# Fitting a nanobody to an insect acylphosphatase

The target is an acylphosphatase from Neoptera, possibly one domain of the protein. Nothing here is measured: the structures are predicted, and each effect rests on a model's rating of the interface.

Target: MPKECSNAKLVVLEKESPTHSDEQSENTATMASREIIHVEFEVYGKVQGVFFRKNTVDQASKLKLKGWCMNTPSGTVKGAMEGDAASIREMKHWLANVGSKMSRIDKAEFRNEKSISTFTFPNFSVRH

Starting nanobody: EVQLVESGGGLVQAGGSLRLSCVASGIIVSRSLMAWYRQPPGNERDWVATIFRGRLYYADSVKGRFTVSRDNAKNTLYLQMNSLEPEDTATYYCWDYTSDIWGQGTLVTVSS

Predicted starting complex, target first:
Amino acid sequence: MPKECSNAKLVVLEKESPTHSDEQSENTATMASREIIHVEFEVYGKVQGVFFRKNTVDQASKLKLKGWCMNTPSGTVKGAMEGDAASIREMKHWLANVGSKMSRIDKAEFRNEKSISTFTFPNFSVRH
Amino acid sequence: EVQLVESGGGLVQAGGSLRLSCVASGIIVSRSLMAWYRQPPGNERDWVATIFRGRLYYADSVKGRFTVSRDNAKNTLYLQMNSLEPEDTATYYCWDYTSDIWGQGTLVTVSS
């Protein structure tokens, strides 16, 4: 399987796909309801005490994402994010590779990715 | 079917420059999150630079020396590498996020 070898820092766990509703996009002139992607994340490495959460909030806000992040007792940062597919894709890459200036990212894991119809969160904030 | 083909690698003296190209088919480069990675001899692949929607991201080790760009008409991703150092010696790969496809790589050797 080339995916695990292809990008060791970007790990996808437990992705839920729509079954077969994608083939129902008829010719209703594409007033397509906006798809919102929900995904949960956990970032491993030197990510606490390095302004990682603040930078995550700033980046997520720039990308128009909603959700939250928090430090865990095990030394990681976890959270959830919601937004359009392109913004989620970009944020996944940022969490896995960029982070805050003083951080060292060993990996980022993503779980429970799914489409939702409305945002669950009003903004992107730090949770305590 | 997505294919990515890197070219432009070679032997260069420290302080020199190279421009790498990644010609893509099966995706539209201007709409894709794409990145350059490099694999130094005997080491893991390291992230180098990413381009998406007019946002550019660089690893700290290459900031100010490398520039990622694209030519939408040629469906091609570029990496301009300036002020090359021996530690930049690696096989350089382009990568497309959505397809998770890598090119075959192009070797860059920087001699002191």

Numbering is sequential along each chain, with no antibody scheme applied.

The starting design lies against a target helix. The binder's Leu33, Phe52 and Tyr97 cover the stretch from Ala86 to His93, while its Trp47 and Thr50 hydrogen-bond to His93. Its Arg55 forms a salt bridge with the target's Glu90, and its Tyr57 hydrogen-bonds to Gln59 and Glu90. Each mutant alters the current lead, initially this design.

## CDR2 and the target's Glu90

Problem: The claim is that Leu33Val with Tyr57Phe binds better than the current lead. Agree or disagree?

Solution: Disagree; predicted binding is far worse. The model cannot place this mutant reliably. Valine shortens CDR1's reach toward the helix, and phenylalanine lacks the hydroxyl for bonding to the target's Gln59 and Glu90. Either could matter.

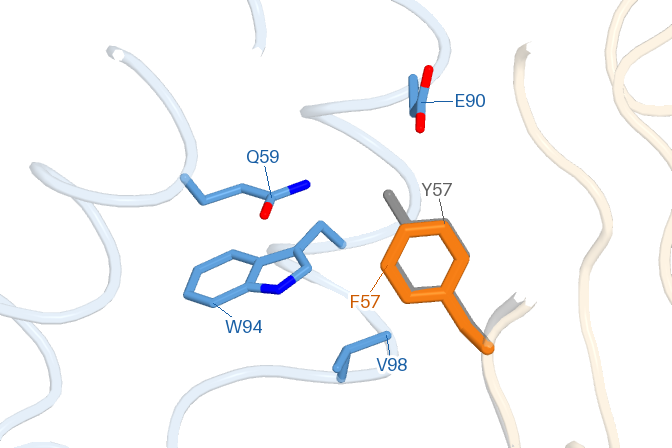
Tyr57Phe is overlaid on the earlier pose near Gln59 and Glu90, with the old side chain gray, the new orange and target residues blue. Here and below, any dashes link polar atoms that lie close in one sampled model; only those that persist from model to model count as bonds in the text.

Problem: Will Arg55Ile let the binder engage the target more strongly?

Solution: No, far less strongly in the prediction, with no dependable pose. Arginine lies against the target's Leu63 and pairs with Glu90. Isoleucine is shorter and uncharged, so the lost salt bridge is a likely cause.

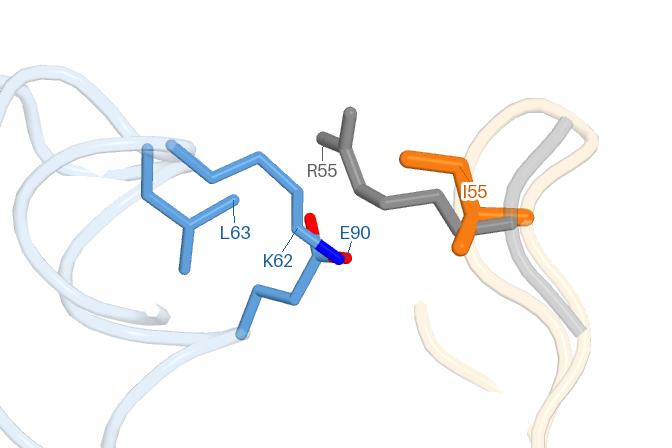
Arg55Ile is overlaid on the earlier pose near Lys62, Leu63 and Glu90.

Problem: Could Phe52Trp, Tyr57Ile and Tyr97Ser boost affinity?

Solution: No, predicted affinity falls sharply and the placement is uncertain. Tryptophan adds bulk by the target's Ala86, isoleucine cannot hydrogen-bond to Gln59 or Glu90, and serine removes a ring from Leu10 and Arg89. Their effects cannot be separated.

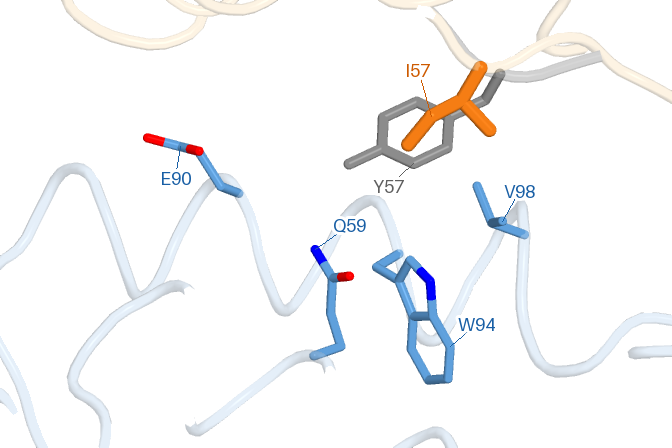
Tyr57Ile appears with the target's Gln59, Glu90, Trp94 and Val98.

## Across the three loops

Problem: Leu33Pro, Ala35Ile and Tyr97Lys make a better binder. Agree or disagree?

Solution: Disagree; modelled binding is much weaker, with no settled pose. Proline may distort CDR1, isoleucine may crowd the target's His93, which alanine only grazes, and lysine may repel Arg89.

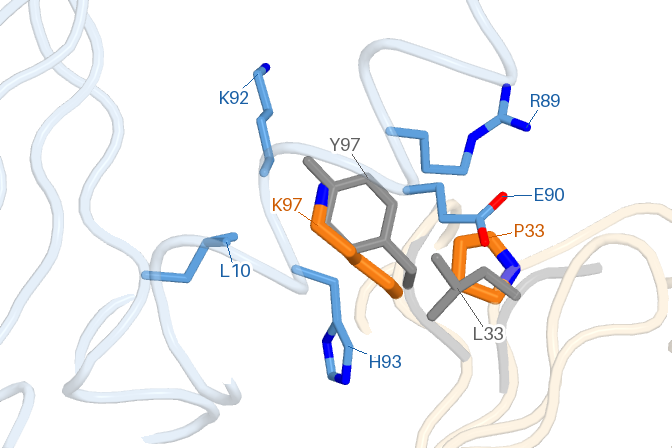
Tyr97Lys and Leu33Pro are overlaid on the earlier pose near Leu10, Arg89 and His93.

Problem: Will Arg53Met strengthen engagement?

Solution: No, predicted engagement is far weaker, and no reliable pose emerges. This CDR2 arginine only brushes the target's Asp84, Ala86 and Ser87, so contacts explain little. Its charge may help near an acidic patch.

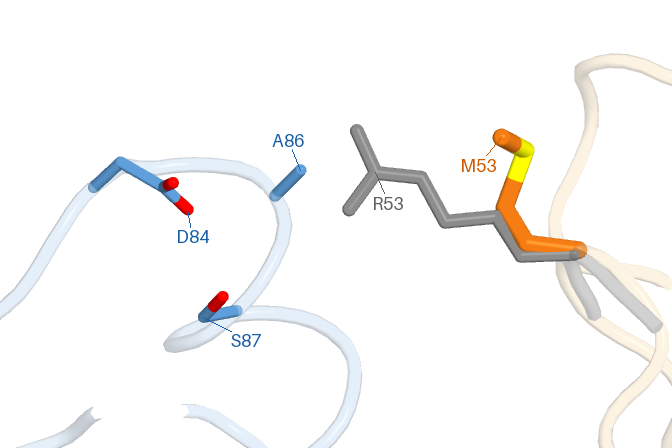
Arg53Met appears with the target's Asp84, Ala86 and Ser87.

Problem: Could Arg31Ser, Leu33Val and Tyr97Phe raise affinity?

Solution: No, computed affinity drops steeply and the pose is unresolved. The binder's Arg31 has no stable contact, and phenylalanine preserves the ring at 97. Valine's shorter reach toward the target's Arg89, Glu90 and His93 is a suspect, though unproven.

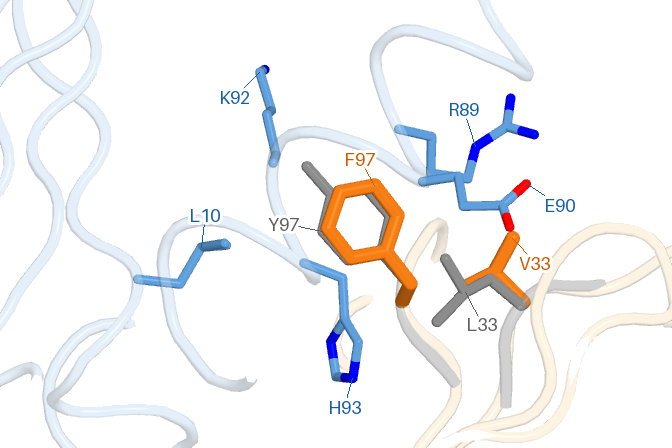
Tyr97Phe and Leu33Val are overlaid on the earlier pose near Leu10, Arg89 and His93.

Problem: Phe52Tyr improves on the current lead. Agree or disagree?

Solution: Disagree; it is predicted to bind far worse, without a trustworthy placement. Phenylalanine rests on the target's Ala86 and Glu90. The added hydroxyl may fit poorly in this particular pose, but the contacts do not show why.

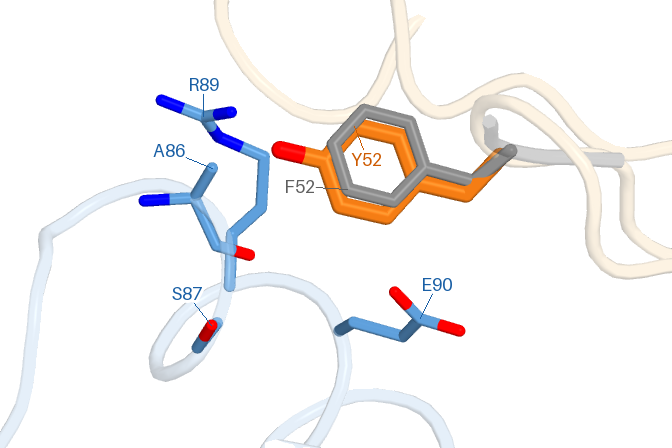
Phe52Tyr is overlaid on the earlier pose near Ala86, Arg89 and Glu90.

Problem: Will Arg55Phe with Asp100Arg grip the target more strongly?

Solution: No, the modelled grip is much weaker and the pose uncertain. The salt bridge to the target's Glu90 is again forfeited, while arginine at 100 could repel its Lys3.

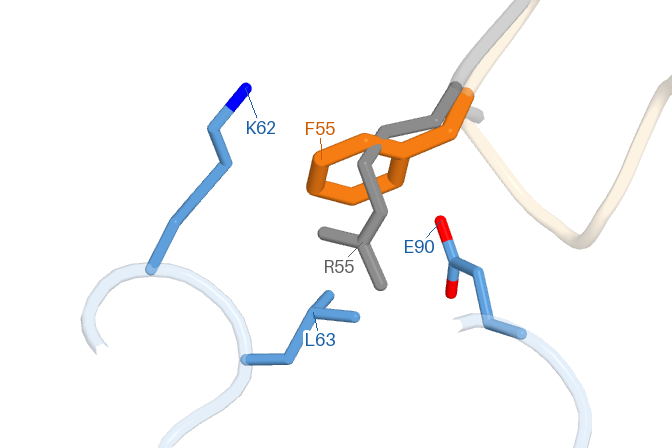
Arg55Phe is overlaid on the earlier pose near Lys62, Leu63 and Glu90.

## CDR3 and the binder's Tyr57

Problem: Could Trp95Asn boost affinity?

Solution: Yes, predicted affinity rises greatly, and this mutant becomes the current lead. Tryptophan, at the base of CDR3, only skims the target's Asn7 and His93, and asparagine makes no lasting contact. The binder adopts a different pose, so removing bulk may let it seat better.

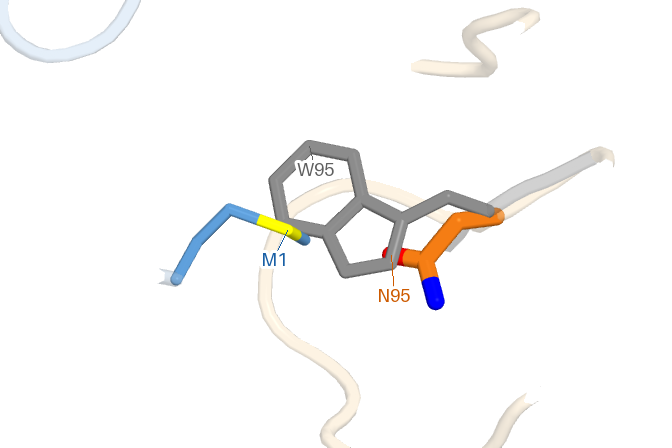
Trp95Asn appears near the target's Met1, with the old binder overlaid on the new pose.

Problem: Tyr57Glu, Tyr97Ala and Ser99Ala give a better binder. Agree or disagree?

Solution: Disagree; predicted binding is far poorer, with no secure pose. Glutamate puts a negative charge where tyrosine bonds to the target's Glu90, and alanine at 97 takes a ring off His93. The binder's Ser99 has no regular contact to lose.

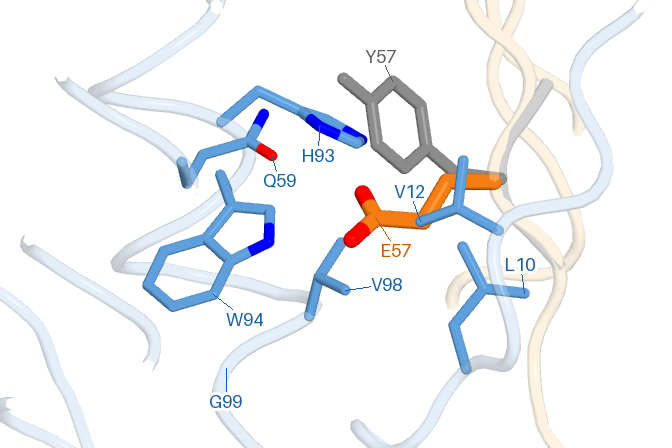
Tyr57Glu is overlaid on the earlier pose near Gln59, His93 and Val98.

Problem: Will Tyr97Phe with Asp100Asn engage the target more strongly?

Solution: Yes, more strongly in the model, and both mutations enter the current lead. The pose shifts: where tyrosine met only the target's His93, phenylalanine also reaches Leu10, Arg89 and Lys92. A nonpolar ring plausibly suits leucine and the carbon stems of those basic residues. Position 100 has no consistent contact either way, but losing its charge could contribute.

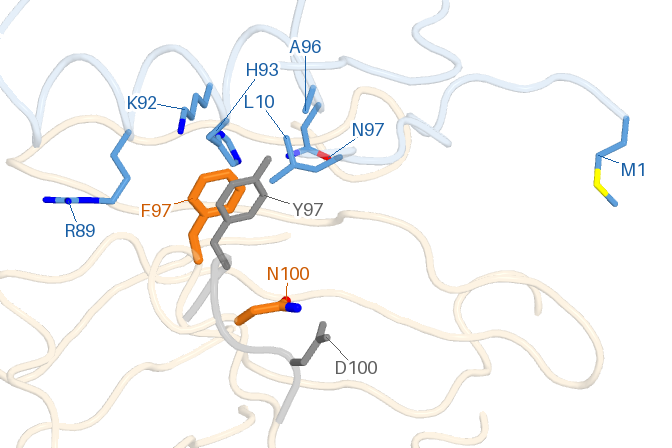
Tyr97Phe and Asp100Asn appear with target residues including Leu10, Arg89, Lys92 and His93.

Problem: Could Tyr57His with Thr98Val increase affinity?

Solution: No, expected affinity falls heavily and the placement is doubtful. Histidine may be too short to reach the target's Gln59 and Glu90 while covering Trp94 and Val98. Valine cannot keep threonine's hydrogen bond to Arg89.

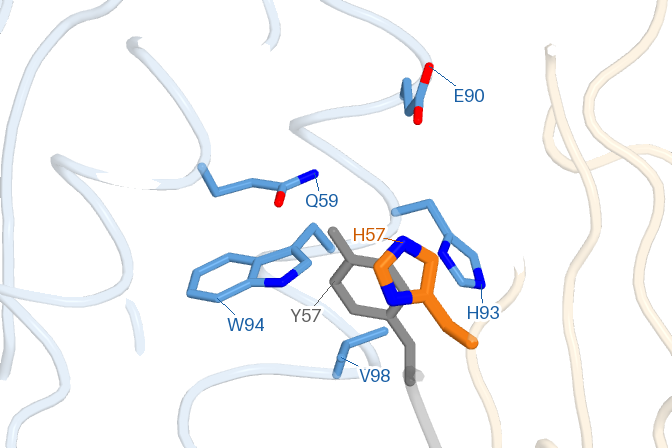
Tyr57His appears with the target's Gln59, Glu90, His93, Trp94 and Val98.

## The helix face around Arg89 and His93

Problem: Leu33Ser, Thr50Leu and Tyr57Asn outdo the current lead. Agree or disagree?

Solution: Disagree; computed binding is far worse, with no convincing pose. All three original residues touch the target's His93. Serine and asparagine offer less nonpolar surface, and leucine loses threonine's hydrogen bond, so any could be responsible.

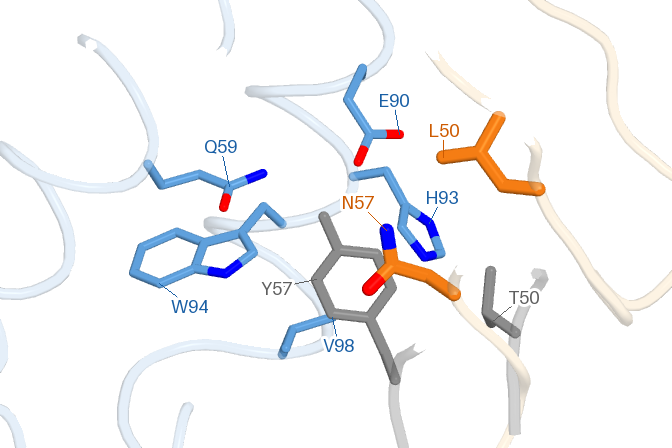
Tyr57Asn and Thr50Leu appear with the target's Gln59, Glu90 and His93.

Problem: Will Leu33Asn, Phe52Asn and Phe97Tyr tighten binding?

Solution: No, predicted binding is much looser, and the model cannot fix a pose. Each mutation adds polarity where a nonpolar side chain covers the target's helix, which may weaken the fit from Ala86 to His93.

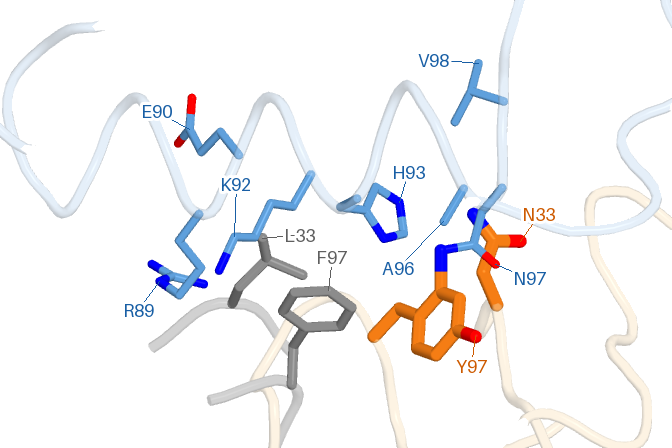
Phe97Tyr and Leu33Asn appear with the target's Arg89, Glu90, Lys92 and His93.

Problem: Could Val29Ile, Ser32Asn and Thr98Asp boost affinity?

Solution: No, predicted affinity stays about level, so the current lead stands. Aspartate turns a hydrogen bond with the target's Arg89 into a salt bridge, but the pose shifts and the binder's Leu33 leaves Glu90, perhaps offsetting it. Positions 29 and 32 remain without firm contacts.

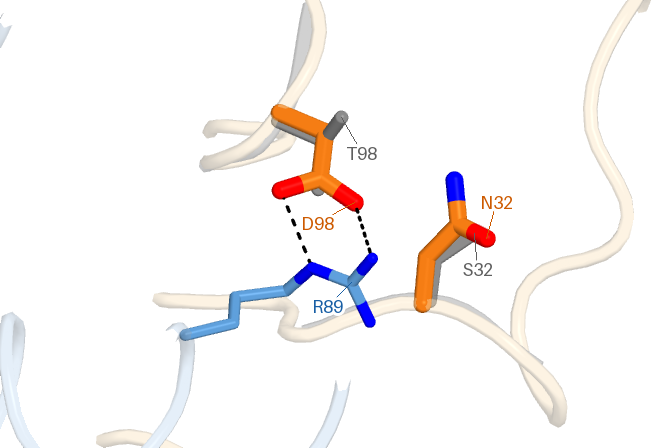
Thr98Asp and Ser32Asn appear with the target's Arg89, the old binder overlaid on the new pose.

Problem: Phe52Gly with Tyr57Met makes a better binder. Agree or disagree?

Solution: Disagree; modelled binding is far weaker and the pose unclear. Glycine removes the ring over the target's Ala86 and Glu90, and methionine probably cannot replace tyrosine's hydrogen bonds.

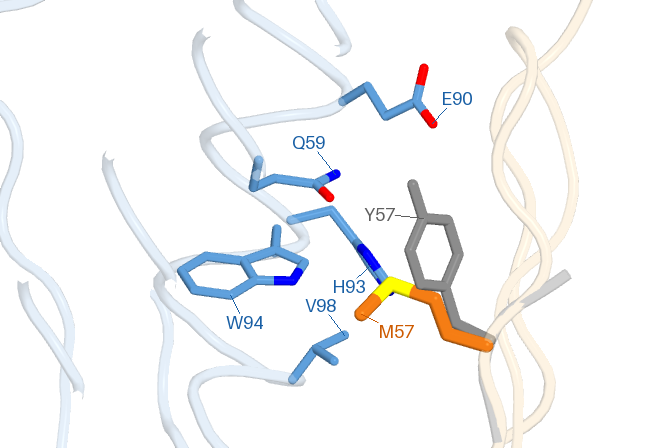
Tyr57Met is overlaid on the earlier pose near Gln59, Glu90 and Trp94.

Problem: Will Arg31Ser, Phe52Tyr and Thr98Asp strengthen engagement?

Solution: Yes, predicted engagement is stronger, and all three are kept. Tyrosine retains the contacts with the target's Ala86 and Glu90 and adds a hydrogen bond to Arg89, which Asp98 also holds through a salt bridge. Position 31 still makes no stable contact.

As the pose shifts, the binder's Arg53 gains a salt bridge to Glu90 and its Arg55 reaches Lys62, although Leu33 and Arg55 lose their packing against Glu90. Phe52Tyr alone fared badly in the starting design, so its value appears to depend on its surroundings.

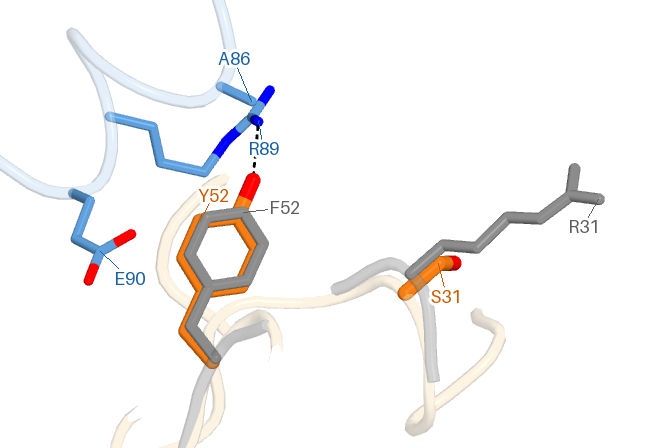
Phe52Tyr and Arg31Ser appear with the target's Ala86, Arg89 and Glu90.

## What the target wants

That last mutant is the best overall, with a confidently modelled interface and far better predicted binding than the start. It carries Arg31Ser, Phe52Tyr, Trp95Asn, Tyr97Phe, Thr98Asp and Asp100Asn.

Final nanobody: EVQLVESGGGLVQAGGSLRLSCVASGIIVSSSLMAWYRQPPGNERDWVATIYRGRLYYADSVKGRFTVSRDNAKNTLYLQMNSLEPEDTATYYCNDFDSNIWGQGTLVTVSS

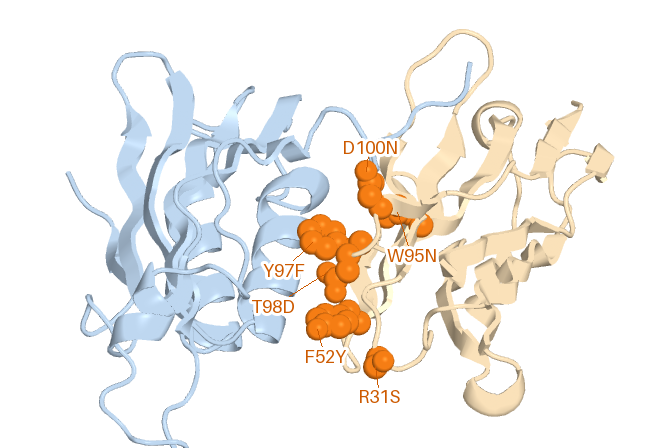
The final complex shows the target pale blue, the binder pale orange and the changed side chains as orange spheres.

The predictions favor matching the helix's charges: binder arginines at 53 and 55 for the target's Glu90, and Asp98 with Tyr52 for its Arg89. Around the target's His93, they favor the binder's Leu33, Trp47, Thr50 and a nonpolar ring at 97. Tyrosine at 57 combines packing with hydrogen bonds to the target's Gln59 and Glu90, while asparagine at 95 gives the clearest isolated gain.

They argue against tryptophan at 95, hydrophobic replacements for either arginine, and stripping the rings from 52 or 97. Every mutant altering the binder's Leu33 or Tyr57 also fares far worse in the model, although always alongside other mutations.